Minibinder swaps against a YfbM family protein

The target was a YfbM family protein, possibly a single domain of it. Its binding site spanned a helical stretch, short strands and the neighboring loops, and the 92-residue minibinder met it with its second and third helices.

Target sequence: MSLYFHLRAVPPPALRNSATWFQRLFEDDWDTVRRRLDRHLDEMLDQRYADQHALYAGQAQDGPQADVVLGGRPVTHPVPEHPPFLILTAAQVTRVADYLGSTGFETLWRALPATAPPEPEVHSILAAAHRDLTAFYTRTAKYGDAVVKCLLR

Starting binder sequence: MSKNKFISEEEFEKIIKELKKLAKIVEKSKDDSDDDEVKEALEEFIAAIQQVIYLLEEAYKLGNNYEYNLISSQGKSKLKKYYKKVLKKISK

Backbone model:
Amino acid sequence: MSLYFHLRAVPPPALRNSATWFQRLFEDDWDTVRRRLDRHLDEMLDQRYADQHALYAGQAQDGPQADVVLGGRPVTHPVPEHPPFLILTAAQVTRVADYLGSTGFETLWRALPATAPPEPEVHSILAAAHRDLTAFYTRTAKYGDAVVKCLLR
Amino acid sequence: MSKNKFISEEEFEKIIKELKKLAKIVEKSKDDSDDDEVKEALEEFIAAIQQVIYLLEEAYKLGNNYEYNLISSQGKSKLKKYYKKVLKKISK
Repeated sequence: MSLYFHLRAVPPPALRNSATWFQRLFEDDWDTVRRRLDRHLDEMLDQRYADQHALYAGQAQDGPQADVVLGGRPVTHPVPEHPPFLILTAAQVTRVADYLGSTGFETLWRALPATAPPEPEVHSILAAAHRDLTAFYTRTAKYGDAVVKCLLR
Repeated sequence: MSKNKFISEEEFEKIIKELKKLAKIVEKSKDDSDDDEVKEALEEFIAAIQQVIYLLEEAYKLGNNYEYNLISSQGKSKLKKYYKKVLKKISK
């Protein structure tokens, strides 16, 4: 698996930084970056990030359900043809954390359309990602941080 | 081989070509605008188009018909949202 969806907590003022700053956030060694930011929170989803998104959002385009994975304000990447960065403000992060904290995985799983259910082994993968995303967003919201997201190889 | 019903390569290439064409039109509109708020909205629209293109291309490479159709449906709705946002900025 060579493609991952990354989420990184940043102090809210960092959202005013350039697209080049966002590029370095993900291209530099994360241990070095987190020491510079005095931040420790990141999360990563594997190639099933689209399934994870569908679990929450369904067809919603706005609100915390849509913001968990693929939502956020897009910022053009400095390198042509690269996917954009996605940005959640601290307020949006708080709403996502509240949503995830109020939502049980089994409720979400049962709500998936019966006509195209994910394979059974996907259940454990999505459940683990749900737990990890809930912890990430809850902790990030506690610190009043924003989130920057990027698809990386 | 016959796994799932899936869009043809021709249909896929046409969709990507139209999205790239849209991105260029929006970029030209951004370059021509003197209004910073309109420019910002157009820049966000370009970035949203790039996201949709990238996700569709990755789903197509994987042969994942379910993921492709999901991204296509959500992409159409997302791009409509950003288009409406641009129109609101222009009308002010």

Every structure and binding outcome here came from prediction, with nothing measured. Each candidate was made from the baseline, the best design up to that point, and compared with it. Residues belong to the binder unless marked as the target's.

1. Leu55Val shortened a helix 2 residue that rested on target Tyr49 and Leu70. Predicted affinity stayed about the same, and the baseline was kept. Valine reached only the target's Leu70, and Glu58 lost its salt bridge to target Arg153, while Tyr54 picked up target Glu81 and His82. The gains may have offset the losses.

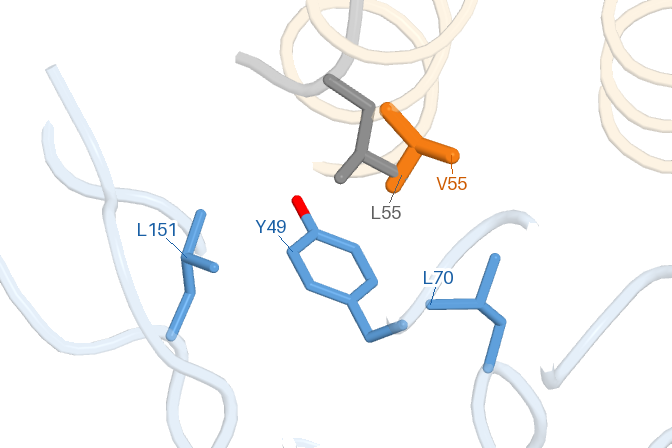
Leu55Val beside target Tyr49, Leu70 and Leu151, with the old side chain gray, the new one orange and target residues blue. Dashes in these pictures mark polar contacts in a single prediction; a bond that most other predictions lack is treated as absent in the text.

2. Ala47Gln was paired with Tyr66Ile. Ala47, in helix 2, sat against target Pro74, Val75 and Thr76, while Tyr66, in helix 3, grazed target Asp51, Ala54 and Ala116. The pair was computed to be strongly unfavorable and was dropped. No reliable bound arrangement emerged. Glutamine may have been too large for alanine's place, though neither swap was tested alone.

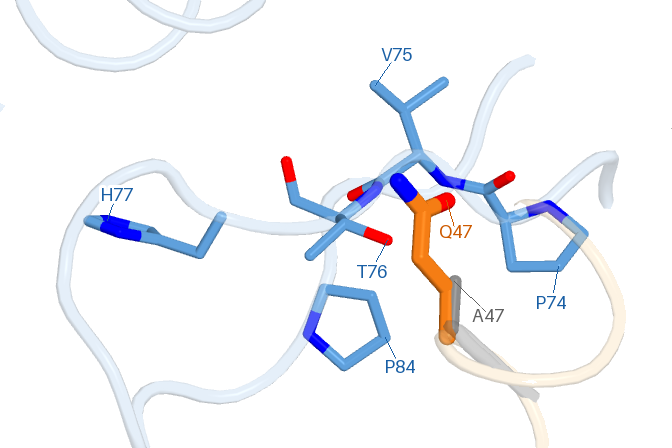
Ala47Gln laid onto the baseline pose, near target Pro74, Val75, Thr76 and Pro84.

3. Glu58Tyr replaced a helix 2 acid that touched target Leu3 and formed the salt bridge with target Arg153. The swap was expected to hurt binding and was not kept. Tyrosine still met target Leu3 but had no charge to offer the arginine, and Leu55 lost contact with target Leu70. Since candidate 1 had lost the same bridge harmlessly, the ring's bulk may also have mattered.

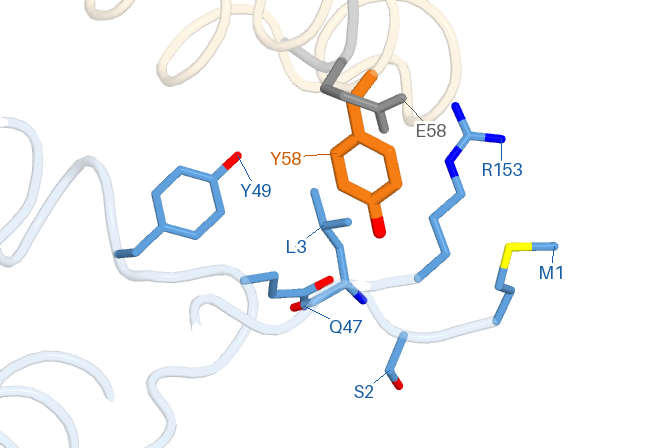
Glu58Tyr with target Leu3, Tyr49 and Arg153.

4. Glu44Thr changed a helix 2 residue that lay against target Arg73. Predicted affinity increased greatly, and this became the baseline. Threonine packed on target Pro74 instead, suggesting that a short, branched side chain suited this strand better than a long, charged one. Farther along, the Glu58 salt bridge disappeared, but so did a potentially repulsive approach of Lys61 to target Arg153.

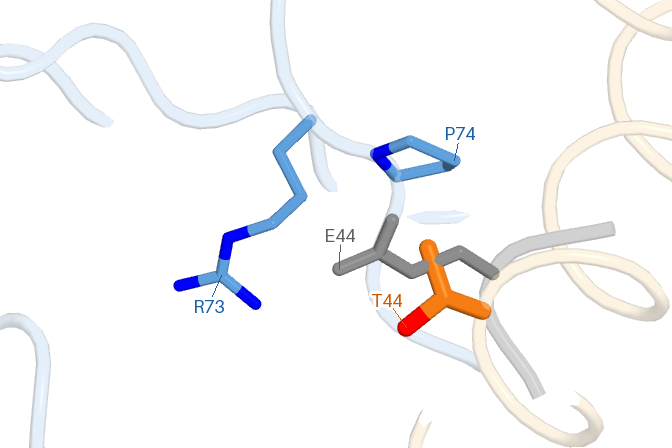
Glu44Thr with target Arg73 and Pro74.

5. Tyr66Thr removed a ring that now leaned on target Pro113 and Ala116. The swap was computed to be roughly neutral and was not adopted. Threonine made no lasting contact, and Leu55 and Glu67 also lost interactions. New polar links, from Ser77, Lys78 and Lys81 to target Gln61, Leu70 and Asp62 respectively, perhaps compensated.

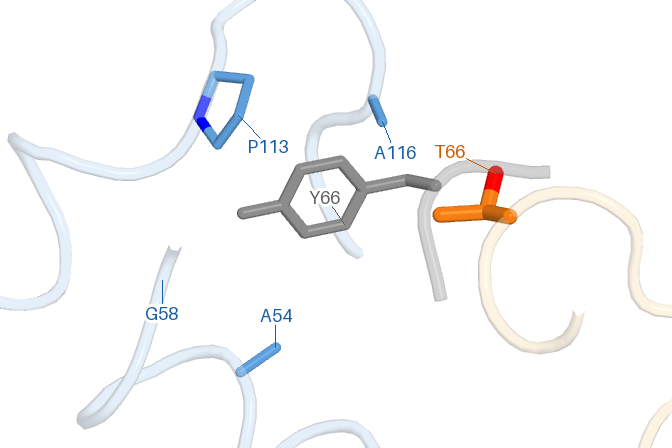
Tyr66Thr near target Ala54, Pro113 and Ala116.

6. Leu55Tyr came with Ser73Pro. Leu55 touched target Leu70, and Ser73, in helix 3, hydrogen-bonded to target Gln61. Together they were expected to reduce affinity sharply, so the baseline stood. The binder could not be placed with confidence. Proline lacks the backbone hydrogen that a helix relies on, and tyrosine may have crowded the interface, so either could have been responsible.

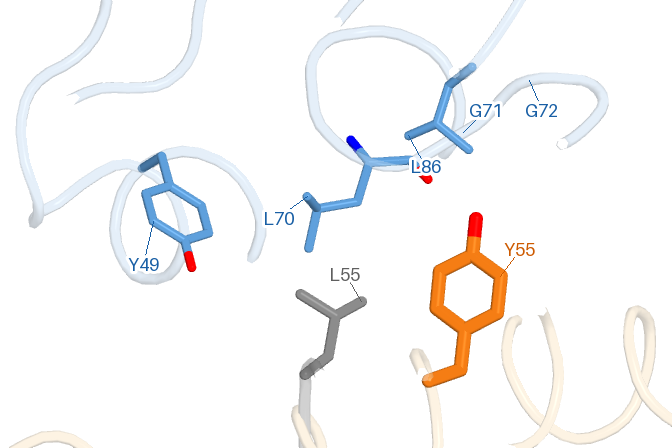
Leu55Tyr laid onto the baseline pose, near target Tyr49, Leu70 and Leu86.

7. Ser77Tyr enlarged a helix 3 residue that had no consistent contact with the target. It was expected to enhance affinity and was carried forward. Tyrosine packed against target Gln61 and Asp62 and hydrogen-bonded to the latter, although Glu67 lost a hydrogen bond to the backbone of target Asp51. The ring probably spanned a gap to this loop that serine was too short to fill.

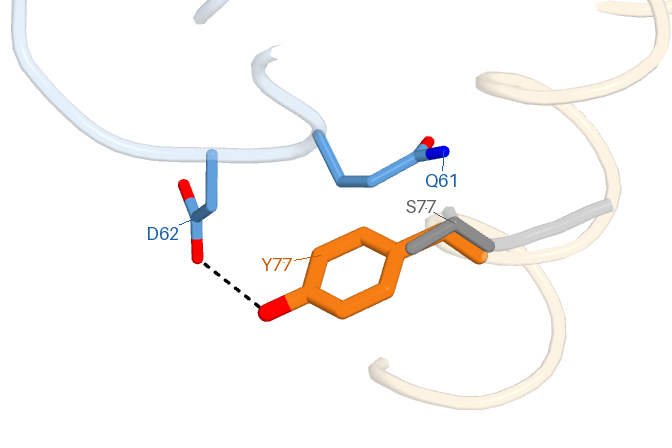
Ser77Tyr with target Gln61 and Asp62.

8. Tyr54Phe was combined with Lys78Met. Tyr54, in helix 2, lay on target Pro83 and Leu151, and Lys78, in helix 3, hydrogen-bonded to the backbone of target Gly72. Predicted affinity hardly moved, and the pair was set aside. Phenylalanine kept both contacts and added target Leu3, whereas methionine held on to nothing. Better nonpolar packing may have been canceled by the lost hydrogen bond.

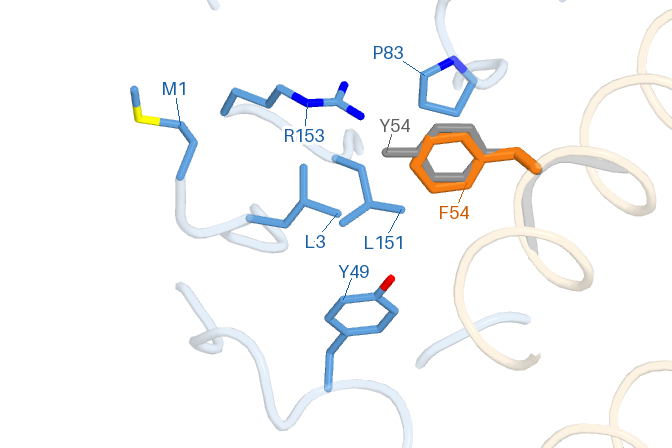
Tyr54Phe among target Leu3, Pro83 and Leu151.

9. Asp31Lys was tried together with Tyr54Phe. Asp31, in helix 1, had no regular target contact, and Tyr54 again started on target Pro83 and Leu151. This combination was computed to be favorable, and both swaps entered the baseline. Phenylalanine once more added target Leu3, a plausible fit for a ring without a hydroxyl, and Glu67 regained its bond to the backbone of target Asp51. Lys31 made no steady contact but could have acted through the binder's charge or fold, so neither swap could be credited alone.

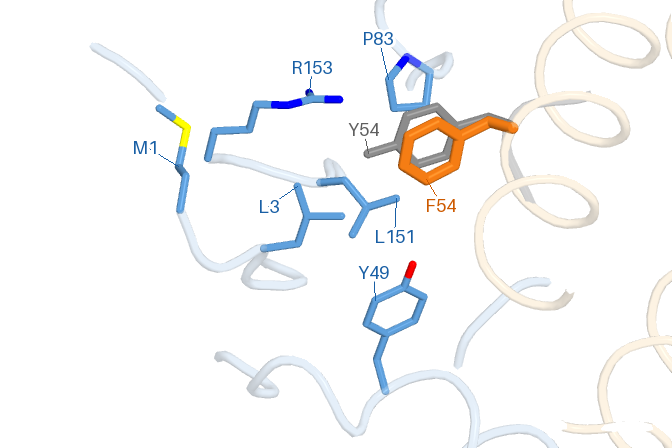
Tyr54Phe with target Leu3, Tyr49, Pro83 and Leu151.

10. Leu70Phe altered a helix 3 residue seated on target Ala54 and Ala57. It was expected neither to help nor to hurt, and leucine stayed. The ring traded target Ala57 for His53. Ser73 and Lys78 gained hydrogen bonds while Glu67 let go of target Asp51, which apparently made for an even exchange.

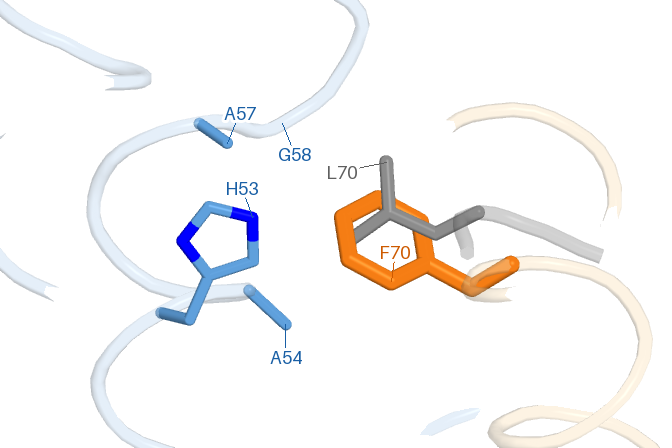
Leu70Phe against target His53, Ala54 and Ala57.

11. Ser91Ala changed a residue at the end of helix 3 that made no steady target contact. The baseline was retained, as predicted affinity was essentially unchanged. Alanine likewise touched nothing, as suited a position away from the interface.

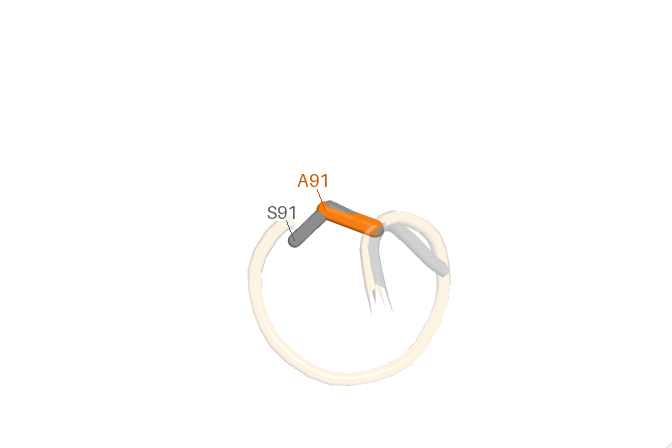
Ser91Ala, with no target residue close enough to draw.

12. Glu58Ile accompanied Leu70Ile. Glu58 by now only brushed target Leu3 and Tyr49, and Leu70 rested on target Ala54 and Ala57. Predicted affinity decreased, and both were discarded. Ile58 packed on target Leu3 while Phe54 lost that contact. Ile70 met target Ala54 and Gly58, and Tyr66 shifted from target Ala116 to Ala54. The isoleucines may have disturbed their neighbors' packing, but their effects could not be separated.

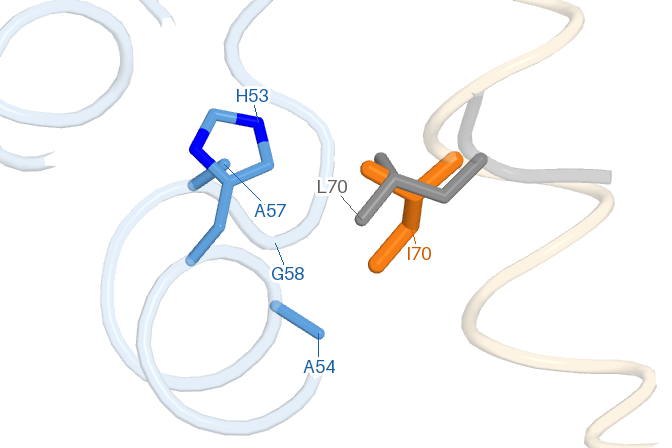
Leu70Ile with target Ala54, Ala57 and Gly58.

13. Lys85Glu reversed the charge of a helix 3 residue with no persistent target contact. The computed effect was negligible, and the swap was left out. Glutamate found no partner either, and Glu67 lost its hold on target Asp51, suggesting that this hold was dispensable.

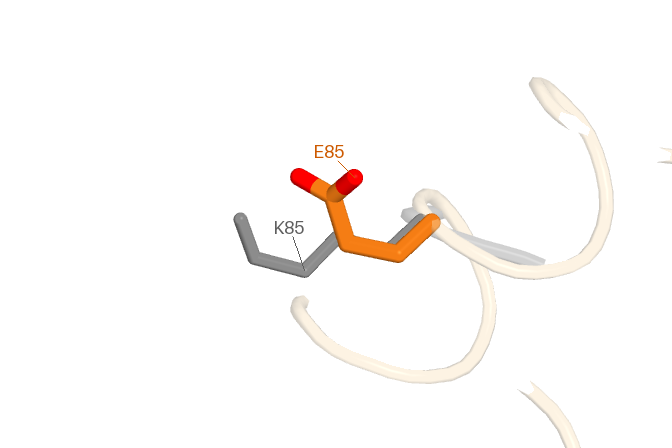
Lys85Glu, with no target residue in drawing range.

14. Ala47Gly removed the methyl group nestled against target Pro74, Val75 and Thr76. This was expected to leave affinity about where it was, so alanine remained. Glycine only skimmed target Pro74, Thr76 and Pro84, while the backbone of Glu43 gained a hydrogen bond to target Thr76. A close approach of the helix seemed to matter more than the methyl itself.

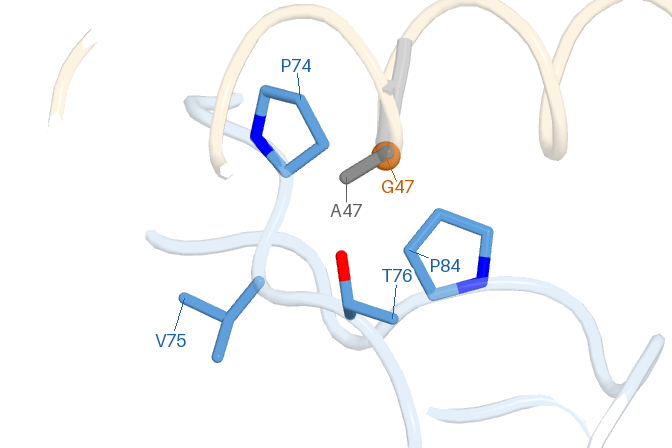
Ala47Gly facing target Pro74, Val75, Thr76 and Pro84.

15. Thr44Lys was joined by Lys81His. Thr44 packed on target Pro74, and Lys81, in helix 3, made marginal contact with target Asp62. The two were expected to hurt binding badly and were rejected. The prediction gave no dependable complex. A long, positive lysine near target Arg73 was a plausible cause, though histidine could have contributed.

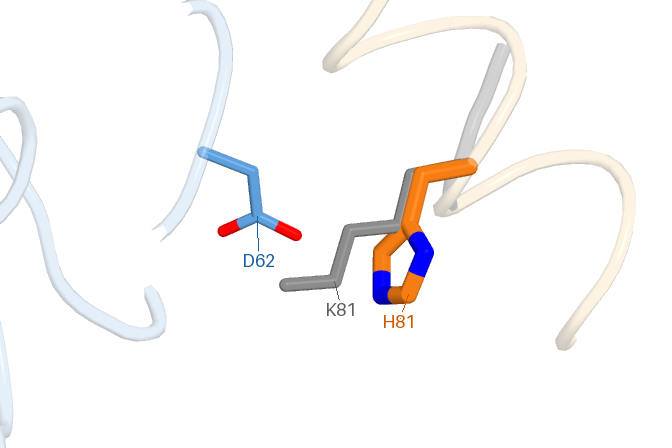
Lys81His laid onto the baseline pose, near target Asp62.

16. Ala47Leu put a larger nonpolar side chain where alanine met target Pro74, Val75 and Thr76. Predicted affinity fell steeply, and the baseline held. No convincing binding mode was found. With glycine tolerated and the glutamine-containing candidate also strongly disfavored, the likeliest explanation was a lack of room against the target strand.

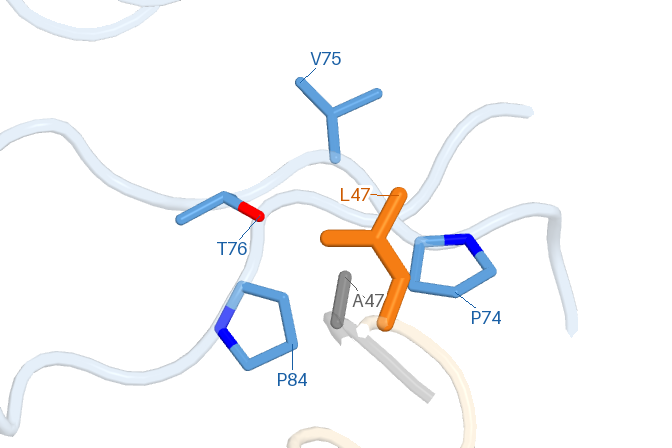
Ala47Leu laid onto the baseline pose, near target Pro74, Val75, Thr76 and Pro84.

The best design was candidate 9, carrying Asp31Lys, Glu44Thr, Tyr54Phe and Ser77Tyr. Its interface was modelled with confidence, and its predicted affinity was far above that of the start.

Final binder sequence: MSKNKFISEEEFEKIIKELKKLAKIVEKSKKDSDDDEVKEALETFIAAIQQVIFLLEEAYKLGNNYEYNLISSQGKYKLKKYYKKVLKKISK

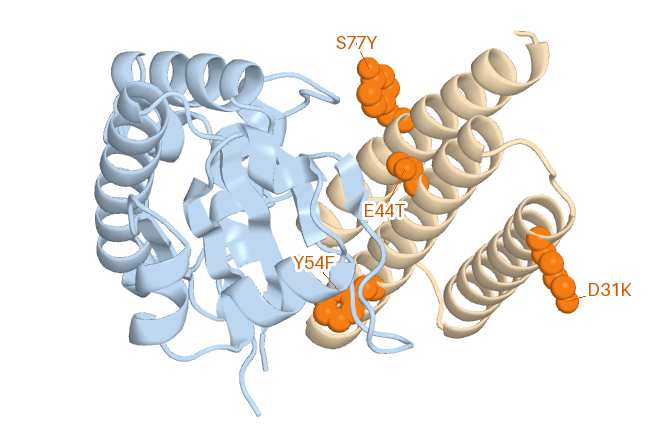
The final complex, with the target pale blue, the binder pale orange and side chains that differ from the start as orange spheres.

On helix 2, the predictions favored compact side chains facing target Pro74 to Thr76: threonine at 44, and alanine or glycine at 47. Phe54 filled the nonpolar patch of target Leu3, Pro83 and Leu151, and leucine or valine served at 55. Glu43 and Gln51, never varied, hydrogen-bonded to target Thr76 and the backbone of target Leu70, respectively.

On helix 3, they favored tyrosine at 77 to reach target Gln61 and Asp62, and accepted leucine or phenylalanine at 70 over target Ala54. Ser73 and Gln74 supplied hydrogen bonds to target Gln61 and His53, while positions 66, 85 and 91 tolerated the single swaps tried. The predictions argued most clearly against bulk at 47, and also against tyrosine at 58. Lysine at 44, tyrosine at 55, isoleucine at 58 or 70, proline at 73 and histidine at 81 appeared only in unfavorable pairs, so the case for avoiding each was less certain.